# Learning a nanobody interface one round at a time

Target, a putative endonuclease from bacteria (possibly one domain of it): MEKYYVYLLVSLMDNSWYIGYTSNLDERIIQHNSGRTITTSKKMPWEILYYEVSFTKQDAIAREKYLKSGMGRRYLKNRLKNQLDF

Starting binder, a nanobody: QVQLVEYGGGSVQAGGYLRLSCVASGSISSFTALGWYRQAPGKERELVASIMSNGVTNYADSVKGRFTISRDNAKNTVYLQMNSLKPEDTAVYYCAAFTLGPDRQRYWGQGTQVTVSS

Co-folded model of the target and the binder:
Amino acid sequence: MEKYYVYLLVSLMDNSWYIGYTSNLDERIIQHNSGRTITTSKKMPWEILYYEVSFTKQDAIAREKYLKSGMGRRYLKNRLKNQLDF
Amino acid sequence: QVQLVEYGGGSVQAGGYLRLSCVASGSISSFTALGWYRQAPGKERELVASIMSNGVTNYADSVKGRFTISRDNAKNTVYLQMNSLKPEDTAVYYCAAFTLGPDRQRYWGQGTQVTVSS
């Protein structure tokens, strides 16, 4: 059964967020930390804060879209409050 | 478990320089990123320089052009060359190492004091 990851990265330089989805989380995190993407390279290093697993691509895409929205951001902030508070 | 120990802190006059080193008790080649953080009294800890396993470096705007991070994998050591020091650079400096994978791990040194007098 193929797995699809919807993930949240935080920039260690400026604390900004990046949300995406992938079928290979390890490779995608390496890719974002490779310096090959101009937007993400300016804010490296990127650290994983959160991920979810979906068993269909369609559910992962729908979930990514929600988490990128204002309501999705509020959901993540509430869900991760203890991690974000240190 | 990897331990990180910072060396090279001390007191200097404004305009001076210092070189920090951070020696790891084990291999640093397994970490995707290495960095130097600093924390002044009453302020949050901030990342001032990072170096990725592929050699890409990033710097906070406040230190660009003055600080240089480098690494020597054979010696398991990370360096921070600090030039043109200012009183606002006064802080405890911490070496840090990160795996950055899905099972993220962070390692911190004990810190070394840097004091810059005007």
């Amino acid at each position: 059964m193929e797995k699809y990851y919807v993930y949240l990265l935080v920039s260690l330089m400026d604390n900004s967020w990046y949300i995406g989805y992938t079928s290979n989380l390890d490779e995608r995190i390496i890719q974002h930390n490779s310096g090959r993407t101009i937007t993400t390279s300016k804010k490296m290093p990127w650290e994983i804060l959160y991920y979810e697993v979906s068993f269909t691509k369609q559910d992962a895409i729908a979930r990514e879209k929600y988490l990128k929205s204002g309501m999705g951001r509020r959901y993540l902030k509430n869900r991760l409050k203890n991690q974000l508070d240190f | 478990q990897v331990q990180l120990v910072e060396y090279g802190g001390g007191s200097v006059q404004a305009g001076g320089y210092l070189r920090l080193s951070c020696v790891a008790s084990g291999s640093i080649s397994s970490f995707t990123a290495l960095g130097w953080y600093r924390q002044a009294p009453g302020k949050e800890r901030e990342l001032v320089a990072s170096i990725m396993s592929n050699g890409v470096t990033n710097y906070a705007d406040s230190v660009k052009g003055r600080f240089t991070i480098s690494r020597d994998n054979a010696k398991n050591t990370v360096y921070l060359q600090m030039n043109s020091l200012k009183p606002e650079d006064t802080a405890v400096y911490y070496c840090a190492a990160f795996t950055l994978g899905p099972d993220r791990q962070r390692y911190w040194g004990q810190g070394t004091q840097v004091t810059v007098s005007s």

The site on the target combines a strand (Trp46 to Ile48, and Tyr51), helical residues including Leu25, Asp26, Ile29 and Asn33, and loop residues Leu12, Met13, Met44 and Pro45. It is largely greasy, with acidic Asp26 and Glu47 among the exceptions. In the starting model, the binder's CDR2 sits near the target's Met44 and Pro45, while its CDR3 runs along the strand and helix. Residues are numbered sequentially along each chain.

Structures and outcomes alike are computed: each result is a predicted change in binding, not a measured one. Each round starts from the best design so far, and its substitutions are kept only if the prediction improves.

## 1. N54D + Y59K + P102A + R106Y

Q: What happens when two CDR2 residues and two CDR3 residues change together?

A: The combination is predicted to destabilize the complex strongly, so the starting design stands. Before, the binder's Asn54 hydrogen-bonds to the backbone of the target's Ser34, Pro102 rests against Leu25, Asp26 and Ile29, and Arg106 forms a salt bridge with Glu47. With the changes, the model no longer places the binder reliably. Tyr106 cannot carry Arg's positive charge to Glu47, which may contribute, but four changes came together.

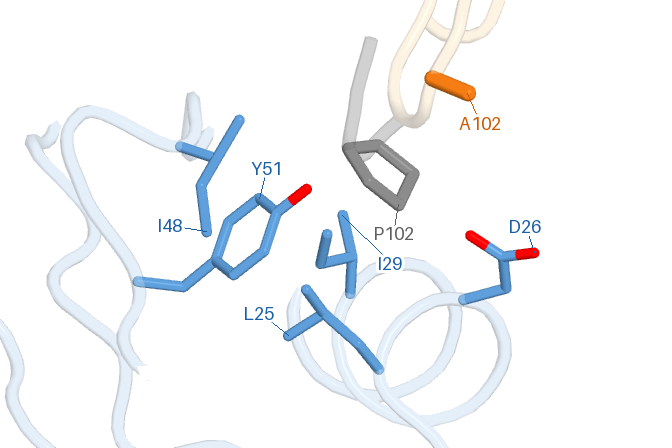
P102A laid onto the earlier design's pose, near the target's Leu25, Asp26, Ile29, Ile48 and Tyr51; old side chain gray, new one orange, target residues blue. Here and below, any dashes link polar atoms that lie close in one sampled model; a bond that most other predictions lack is treated as absent in the text.

## 2. N54D + Y59W + P102I + R106K

Q: How do the same four positions respond to a different set of side chains?

A: Predicted affinity increases, and all four substitutions carry forward. Ile102 touches the target's Leu25, Asp26 and Tyr51, and its backbone hydrogen-bonds to Asp26. Lys106 keeps the salt bridge with Glu47, while Asp54 loses the hydrogen bond to Ser34 and Trp59 stays marginal, near Met13. A greasy Ile beside Leu25 and Tyr51 is a plausible source of the gain, though the round does not isolate it.

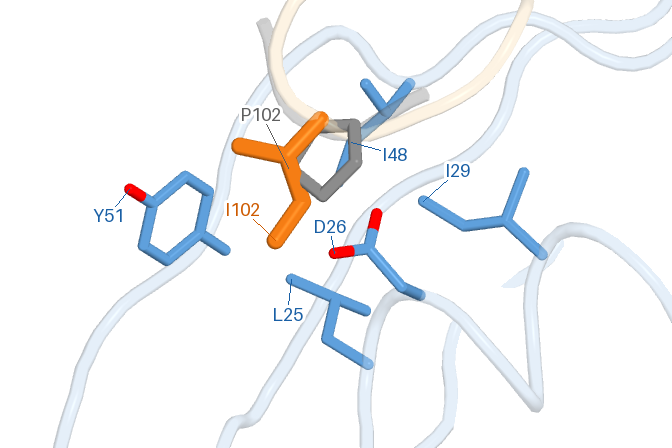
P102I beside the target's Leu25, Asp26, Ile29, Ile48 and Tyr51.

## 3. M52V + F98Y + G101S + R104F

Q: Can the binder take a smaller CDR2 side chain along with three CDR3 changes?

A: This set is strongly disfavored by the calculation and is dropped. Val52 still meets the target's Asn33 but loses Pro45. Tyr98 keeps Leu12, and Ser101 keeps Gly101's slight contacts. Phe104 touches Glu47 but gives up Arg104's salt bridge, its contact with Ile48 and its hydrogen bond to that residue's backbone. Losing the charge opposite Glu47 may contribute, but the blame cannot be divided.

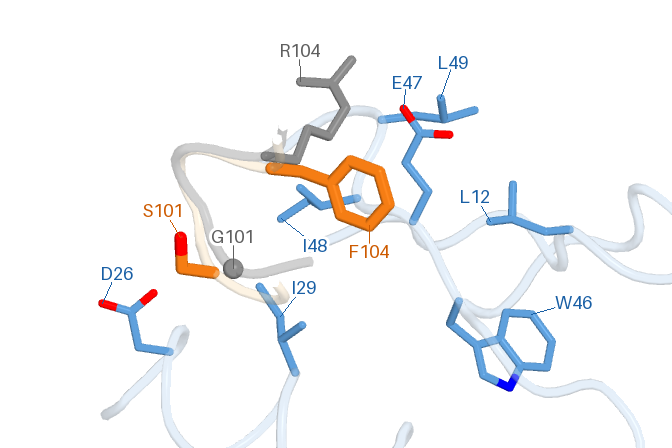
R104F and G101S near the target's Asp26, Ile29, Glu47 and Ile48.

## 4. S50Y + N58W + L100T + R104H

Q: What if larger aromatics enter CDR2 while CDR3 gets Thr100 and His104?

A: The result is predicted to be highly deleterious, and the best design so far is unchanged. In that design, Asn58 hydrogen-bonds to the backbones of the target's Ser41, Lys42 and Met44, Ser50 sits on Pro45, and Leu100 rests on Glu47. None of these contacts can be read with confidence in the variant. Trp58 is bulkier and less suited to Asn's hydrogen bonding, one possible reason among four substitutions.

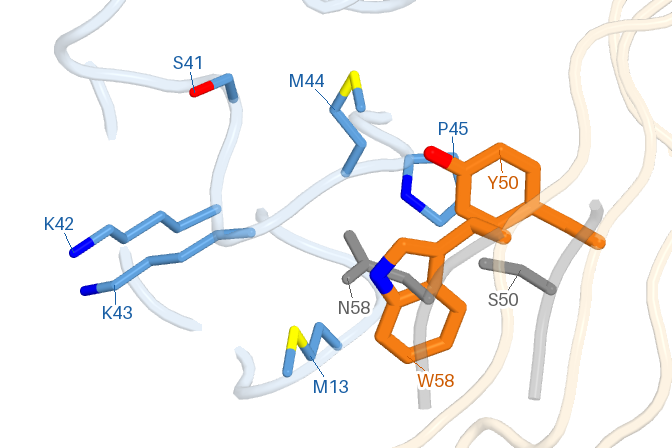
N58W and S50Y near the target's Ser41, Lys42, Met44 and Pro45.

## 5. S50I + L100V + G101K + I102L

Q: Do changes between similar greasy side chains, plus a Lys at 101, suit the site?

A: Predicted affinity decreases sharply, so none of them is kept. Ile50 still meets the target's Pro45, but Val100 loses its firm contact with Glu47 and Lys101 loses touch with the target. Leu102 shifts to Ile48 and Tyr51, giving up Leu25 and Asp26. The shorter Val may reach less well than Leu, though the other changes could matter as much.

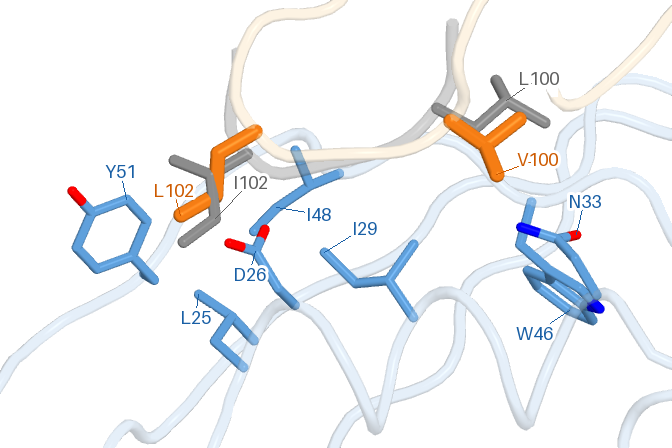
I102L and L100V near the target's Leu25, Asp26, Ile48 and Tyr51.

## 6. F98M

Q: What does replacing an aromatic ring with a flexible, greasy chain do at CDR3 position 98?

A: This single substitution is predicted to be beneficial, and Met98 joins the best design so far. Phe98 sits against the target's Leu12, whereas Met98 meets it only lightly. The contacts therefore do not explain the gain.

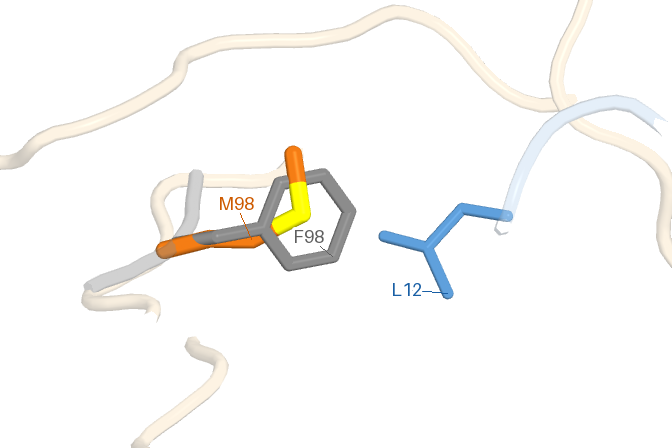
F98M beside the target's Leu12.

## 7. I102W

Q: Would a much larger aromatic work in place of Ile102?

A: No gain appears: the substitution is predicted to destabilize the complex, and Ile102 stays. Trp102 touches the target's Leu25, Ile48 and Tyr51 and keeps a hydrogen bond to Asp26, while Lys106 gains contact with Leu12. Since contacts are not scarce, the penalty may reflect the bulk of Trp in a space that Ile fills more comfortably.

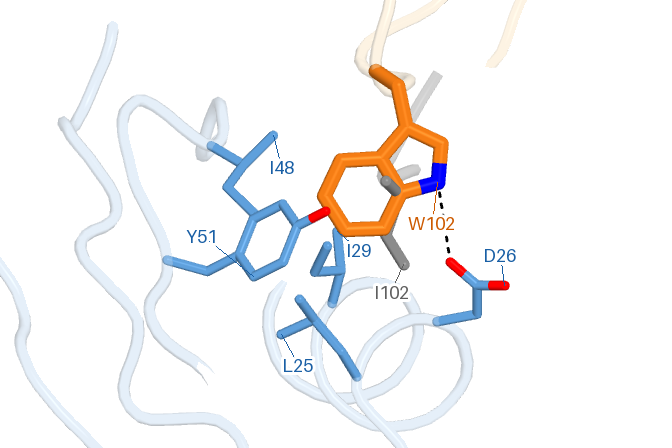
I102W among the target's Leu25, Asp26, Ile48 and Tyr51.

## 8. L100G

Q: How much depends on the side chain at CDR3 position 100?

A: A great deal, by this calculation, which strongly disfavors the change; Leu100 remains. Leu100 makes light contacts with the target's Leu12, Ile29, Asn33, Pro45, Trp46 and Glu47, and Gly100 makes none that persist. Asn58 also loses its hydrogen bond to Lys42's backbone, while the binder's Thr32 gains contact with Asn33. Removing a greasy side chain from this crowded spot is the likely cause.

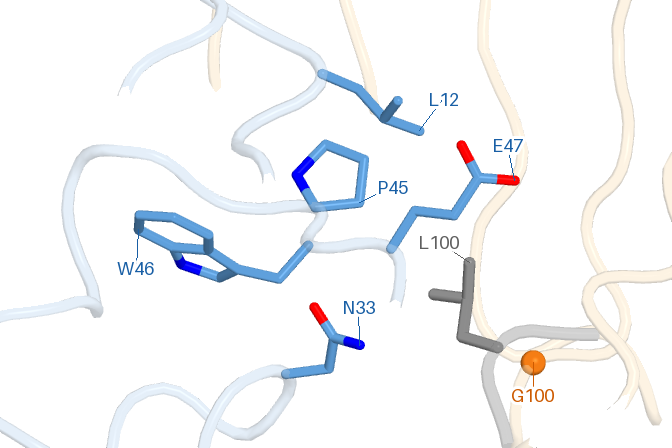
L100G near the target's Leu12, Asn33, Pro45, Trp46 and Glu47.

## 9. R104T

Q: Is Arg104's charge indispensable when nothing else changes?

A: The substitution is predicted to be roughly neutral, so Arg104 stays by default. Thr104 still touches the target's Glu47 but loses the salt bridge and both interactions with Ile48. Elsewhere, Thr32 gains Asn33 and Leu100 gains Leu12, while Asn58 loses Met13 and a hydrogen bond to Lys42's backbone. The new contacts may offset the losses.

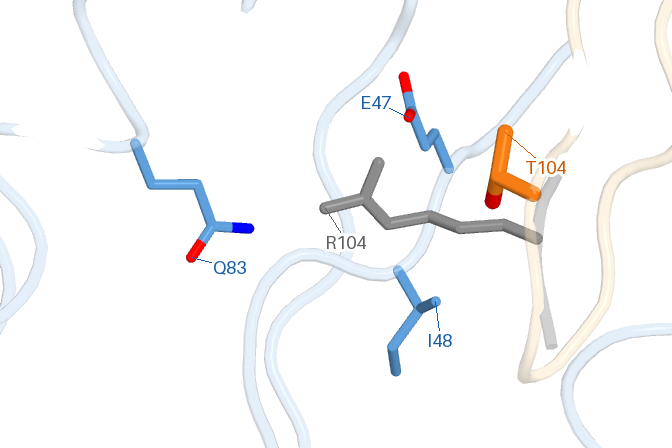
R104T near the target's Glu47, Ile48 and Gln83.

## 10. R104D

Q: What if the charge at position 104 is reversed instead?

A: Now the complex is predicted to be strongly destabilized, and Arg104 is retained. The model loses a dependable placement for the binder. Asp104 would bring a negative charge towards the target's Glu47, where Arg104 had formed a salt bridge. Because Thr104 is tolerated, repulsion between like charges is a more likely culprit than the loss of Arg alone.

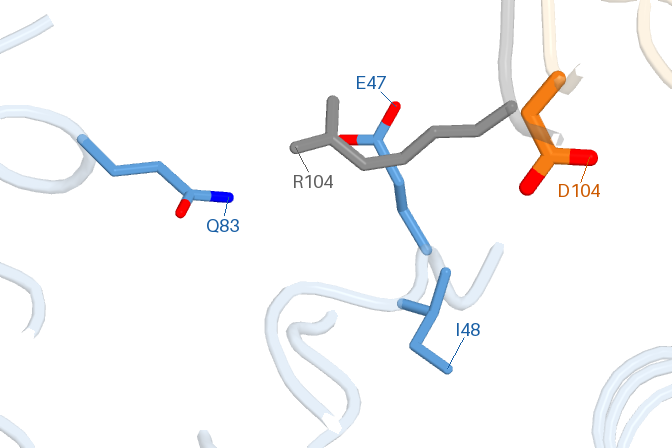
R104D laid onto the earlier design's pose, near the target's Glu47, Ile48 and Gln83.

## 11. V56M + N58S + L100A + G101V

Q: Can CDR2 and CDR3 be retuned together with these modest changes in size?

A: The calculation strongly disfavors the set, and nothing is carried forward. Beforehand, Val56 sits on the target's Met44, and Asn58 touches Met13 and hydrogen-bonds to the backbones of Ser41, Lys42 and Met44. The variant's pose is too uncertain to trace their replacements. Ala100 offers less greasy surface than Leu100, a possible weakness in line with the Gly100 result, but this round cannot single it out.

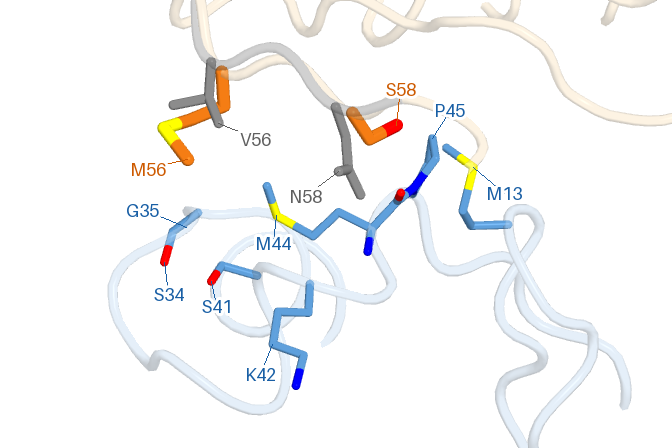
N58S and V56M laid onto the earlier design's pose, near the target's Met13, Ser41, Lys42 and Met44.

## 12. D54N + L100S + G101Y + R104A

Q: Does restoring Asn54 help when three CDR3 positions also change?

A: Not in this company: predicted affinity decreases greatly, and the best design so far stands. Asn54 regains its hydrogen bond to the backbone of the target's Ser34. Tyr101 reaches Ile29 and Asn33 and pairs backbone to backbone with Ile48. Yet Ser100 loses its target contacts, Ala104 only grazes Glu47, and Ile102 trades Asp26 for Ile48. Small, polar Ser is probably a poor stand-in for Leu, though the effects are not separated.

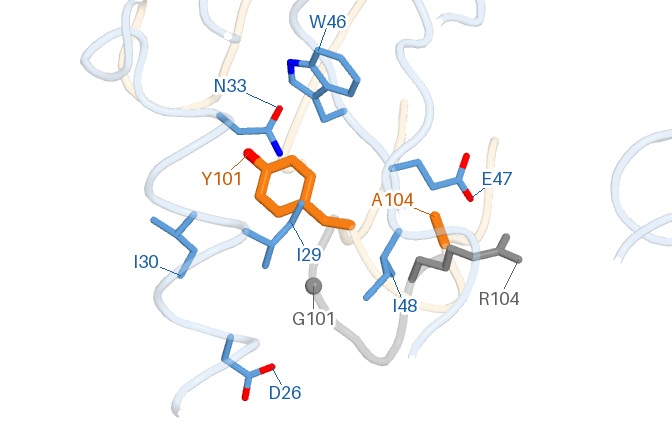
G101Y and R104A near the target's Ile29, Asn33, Glu47 and Ile48.

## 13. L100Y

Q: If position 100 needs a side chain, will a large aromatic one do?

A: Tyr100 alone is predicted to be highly deleterious, so Leu100 is kept. The binder no longer settles into a reliable pose. Leu100 had lain close to the target's Leu12, Pro45, Trp46 and Glu47, among others. Tyr is bulkier and carries a polar hydroxyl, so it may not fit the space that Leu occupies.

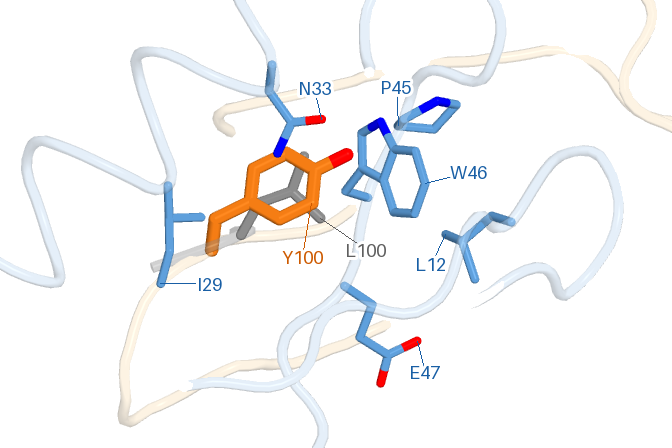
L100Y near the target's Leu12, Asn33, Pro45, Trp46 and Glu47.

## 14. D54N + N58H + W59M + R104W

Q: Can three CDR2 changes work alongside Trp at position 104?

A: Together they are predicted to destabilize the complex strongly, and all are discarded. The modelled placement becomes unreliable, leaving no sure replacement for Asn58's hydrogen bonds to the target's Ser41, Lys42 and Met44 or for Arg104's grip on Glu47 and Ile48. Trp104's bulk may be a problem, but His58 or another change could equally be responsible.

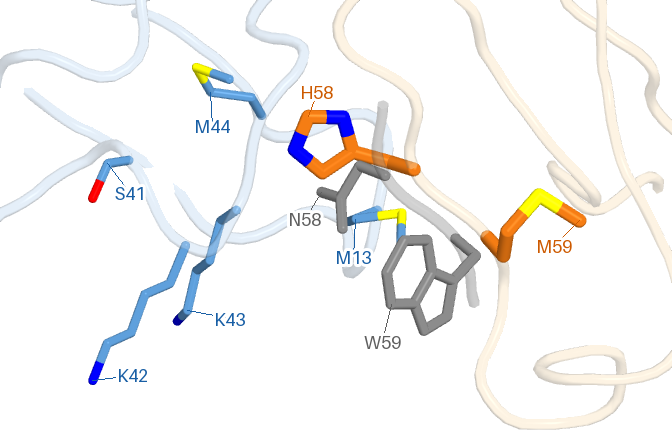
N58H and W59M near the target's Met13, Ser41, Lys42 and Met44.

## 15. S50I + L100P + R104L + K106R

Q: What happens with Pro100 and Leu104 when position 106 keeps its positive charge?

A: The combination is predicted to be highly deleterious and goes no further. Arg106 could in principle still pair with the target's Glu47, as Lys106 does, but no trustworthy pose shows it. Pro100 restricts the backbone and lacks Leu's shape, which may disturb the loop. Ile50 and Leu104 remain possible contributors.

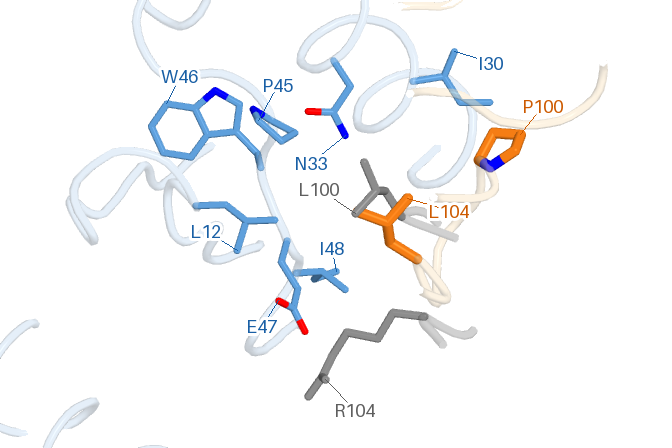
R104L and L100P near the target's Pro45, Trp46, Glu47 and Ile48.

## 16. L100P + G101L + I102S

Q: Can three neighbouring residues in CDR3 be replaced at once?

A: The calculation strongly disfavors it, and the original trio stays. Ile102 had been touching the target's Leu25, Asp26 and Tyr51, with its backbone hydrogen-bonded to Asp26; the variant has no dependable pose. Ser102 is small and polar, a likely poor match for Leu25 and Tyr51, but Pro100 and Leu101 may also do harm.

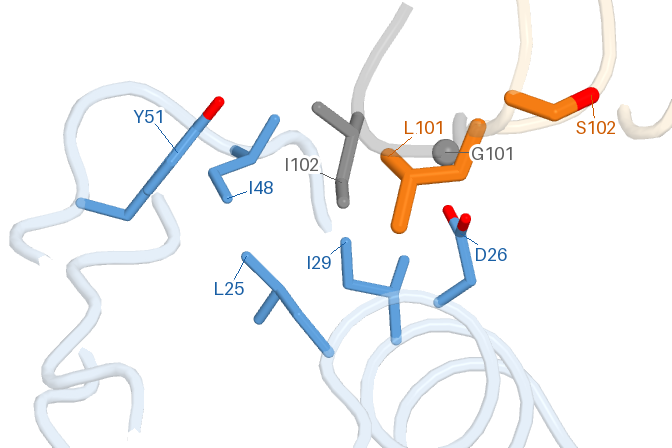
I102S and G101L laid onto the earlier design's pose, near the target's Leu25, Asp26, Ile29 and Tyr51.

## 17. S50T + V56K + T99L

Q: What do a slightly larger Thr, a charged Lys and a greasy Leu do in the two loops?

A: The trio is predicted to stabilize the complex, and all three substitutions are adopted. Thr50 keeps its contact with the target's Pro45. Lys56 still lies on Met44 and adds a hydrogen bond to Ser34's backbone, a plausible help. Leu99, like Thr99, has no lasting target contact. Leu100 gains Glu47 and Lys106 gains Leu12, while Ile102 loses its backbone hydrogen bond to Asp26. The individual contributions remain unknown.

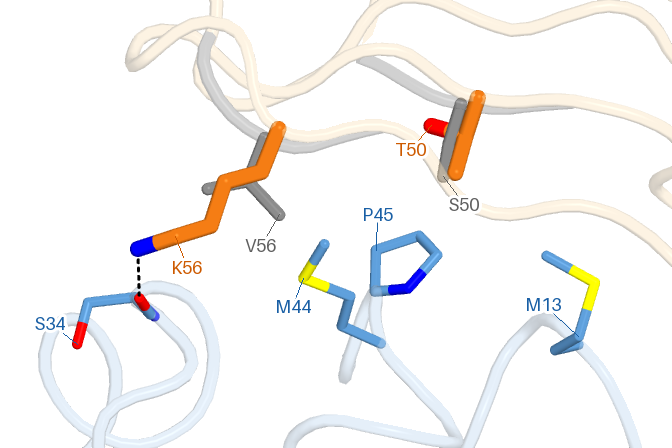
S50T and V56K near the target's Met13, Ser34, Met44 and Pro45.

## The final design

The design from round 17 is the overall best, with predicted binding far better than the start. It carries S50T, N54D, V56K, Y59W, F98M, T99L, P102I and R106K.

Final binder: QVQLVEYGGGSVQAGGYLRLSCVASGSISSFTALGWYRQAPGKERELVATIMSDGKTNWADSVKGRFTISRDNAKNTVYLQMNSLKPEDTAVYYCAAMLLGIDRQKYWGQGTQVTVSS

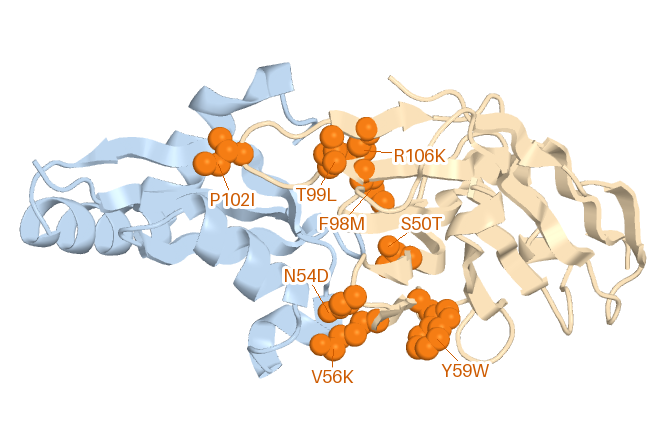
The whole final complex, with the target pale blue, the binder pale orange and the side chains that differ from the start shown as orange spheres.

## What this target wants from a binder

The predictions favor a greasy, well-fitted centre with positive charge beside it. The clearest position is 100, where Leu lies near the target's Pro45, Trp46 and Glu47: Gly and Tyr each fail alone, and no combination replacing Leu succeeds. At 102, Ile suits the surface around Leu25 and Tyr51. Trp alone is worse there, while Ala, Leu and Ser appear only in losing combinations.

Near the target's Glu47, the predictions favor Lys at 106 and Arg at 104. Thr104 is about as good, so Arg's charge is not essential, but the negative charge of Asp104 should be avoided.

In CDR2, Asn58 is worth keeping for its hydrogen bonds to the target's backbone around Lys42 and Met44, as every set that replaces it fares badly. Thr50 against Pro45, and Lys56 against Met44 and Ser34, belong to a favorable trio, but neither is proven alone. Met52, which touches Asn33, Met44 and Pro45, is also best left in place, though its only replacement came in a mixed set.

Gly101 is a cautious keep: all its replacements fall in losing combinations. Met98 is favored over Phe for reasons the contacts do not show, and the separate effects of Asp54, Trp59 and Leu99 remain open.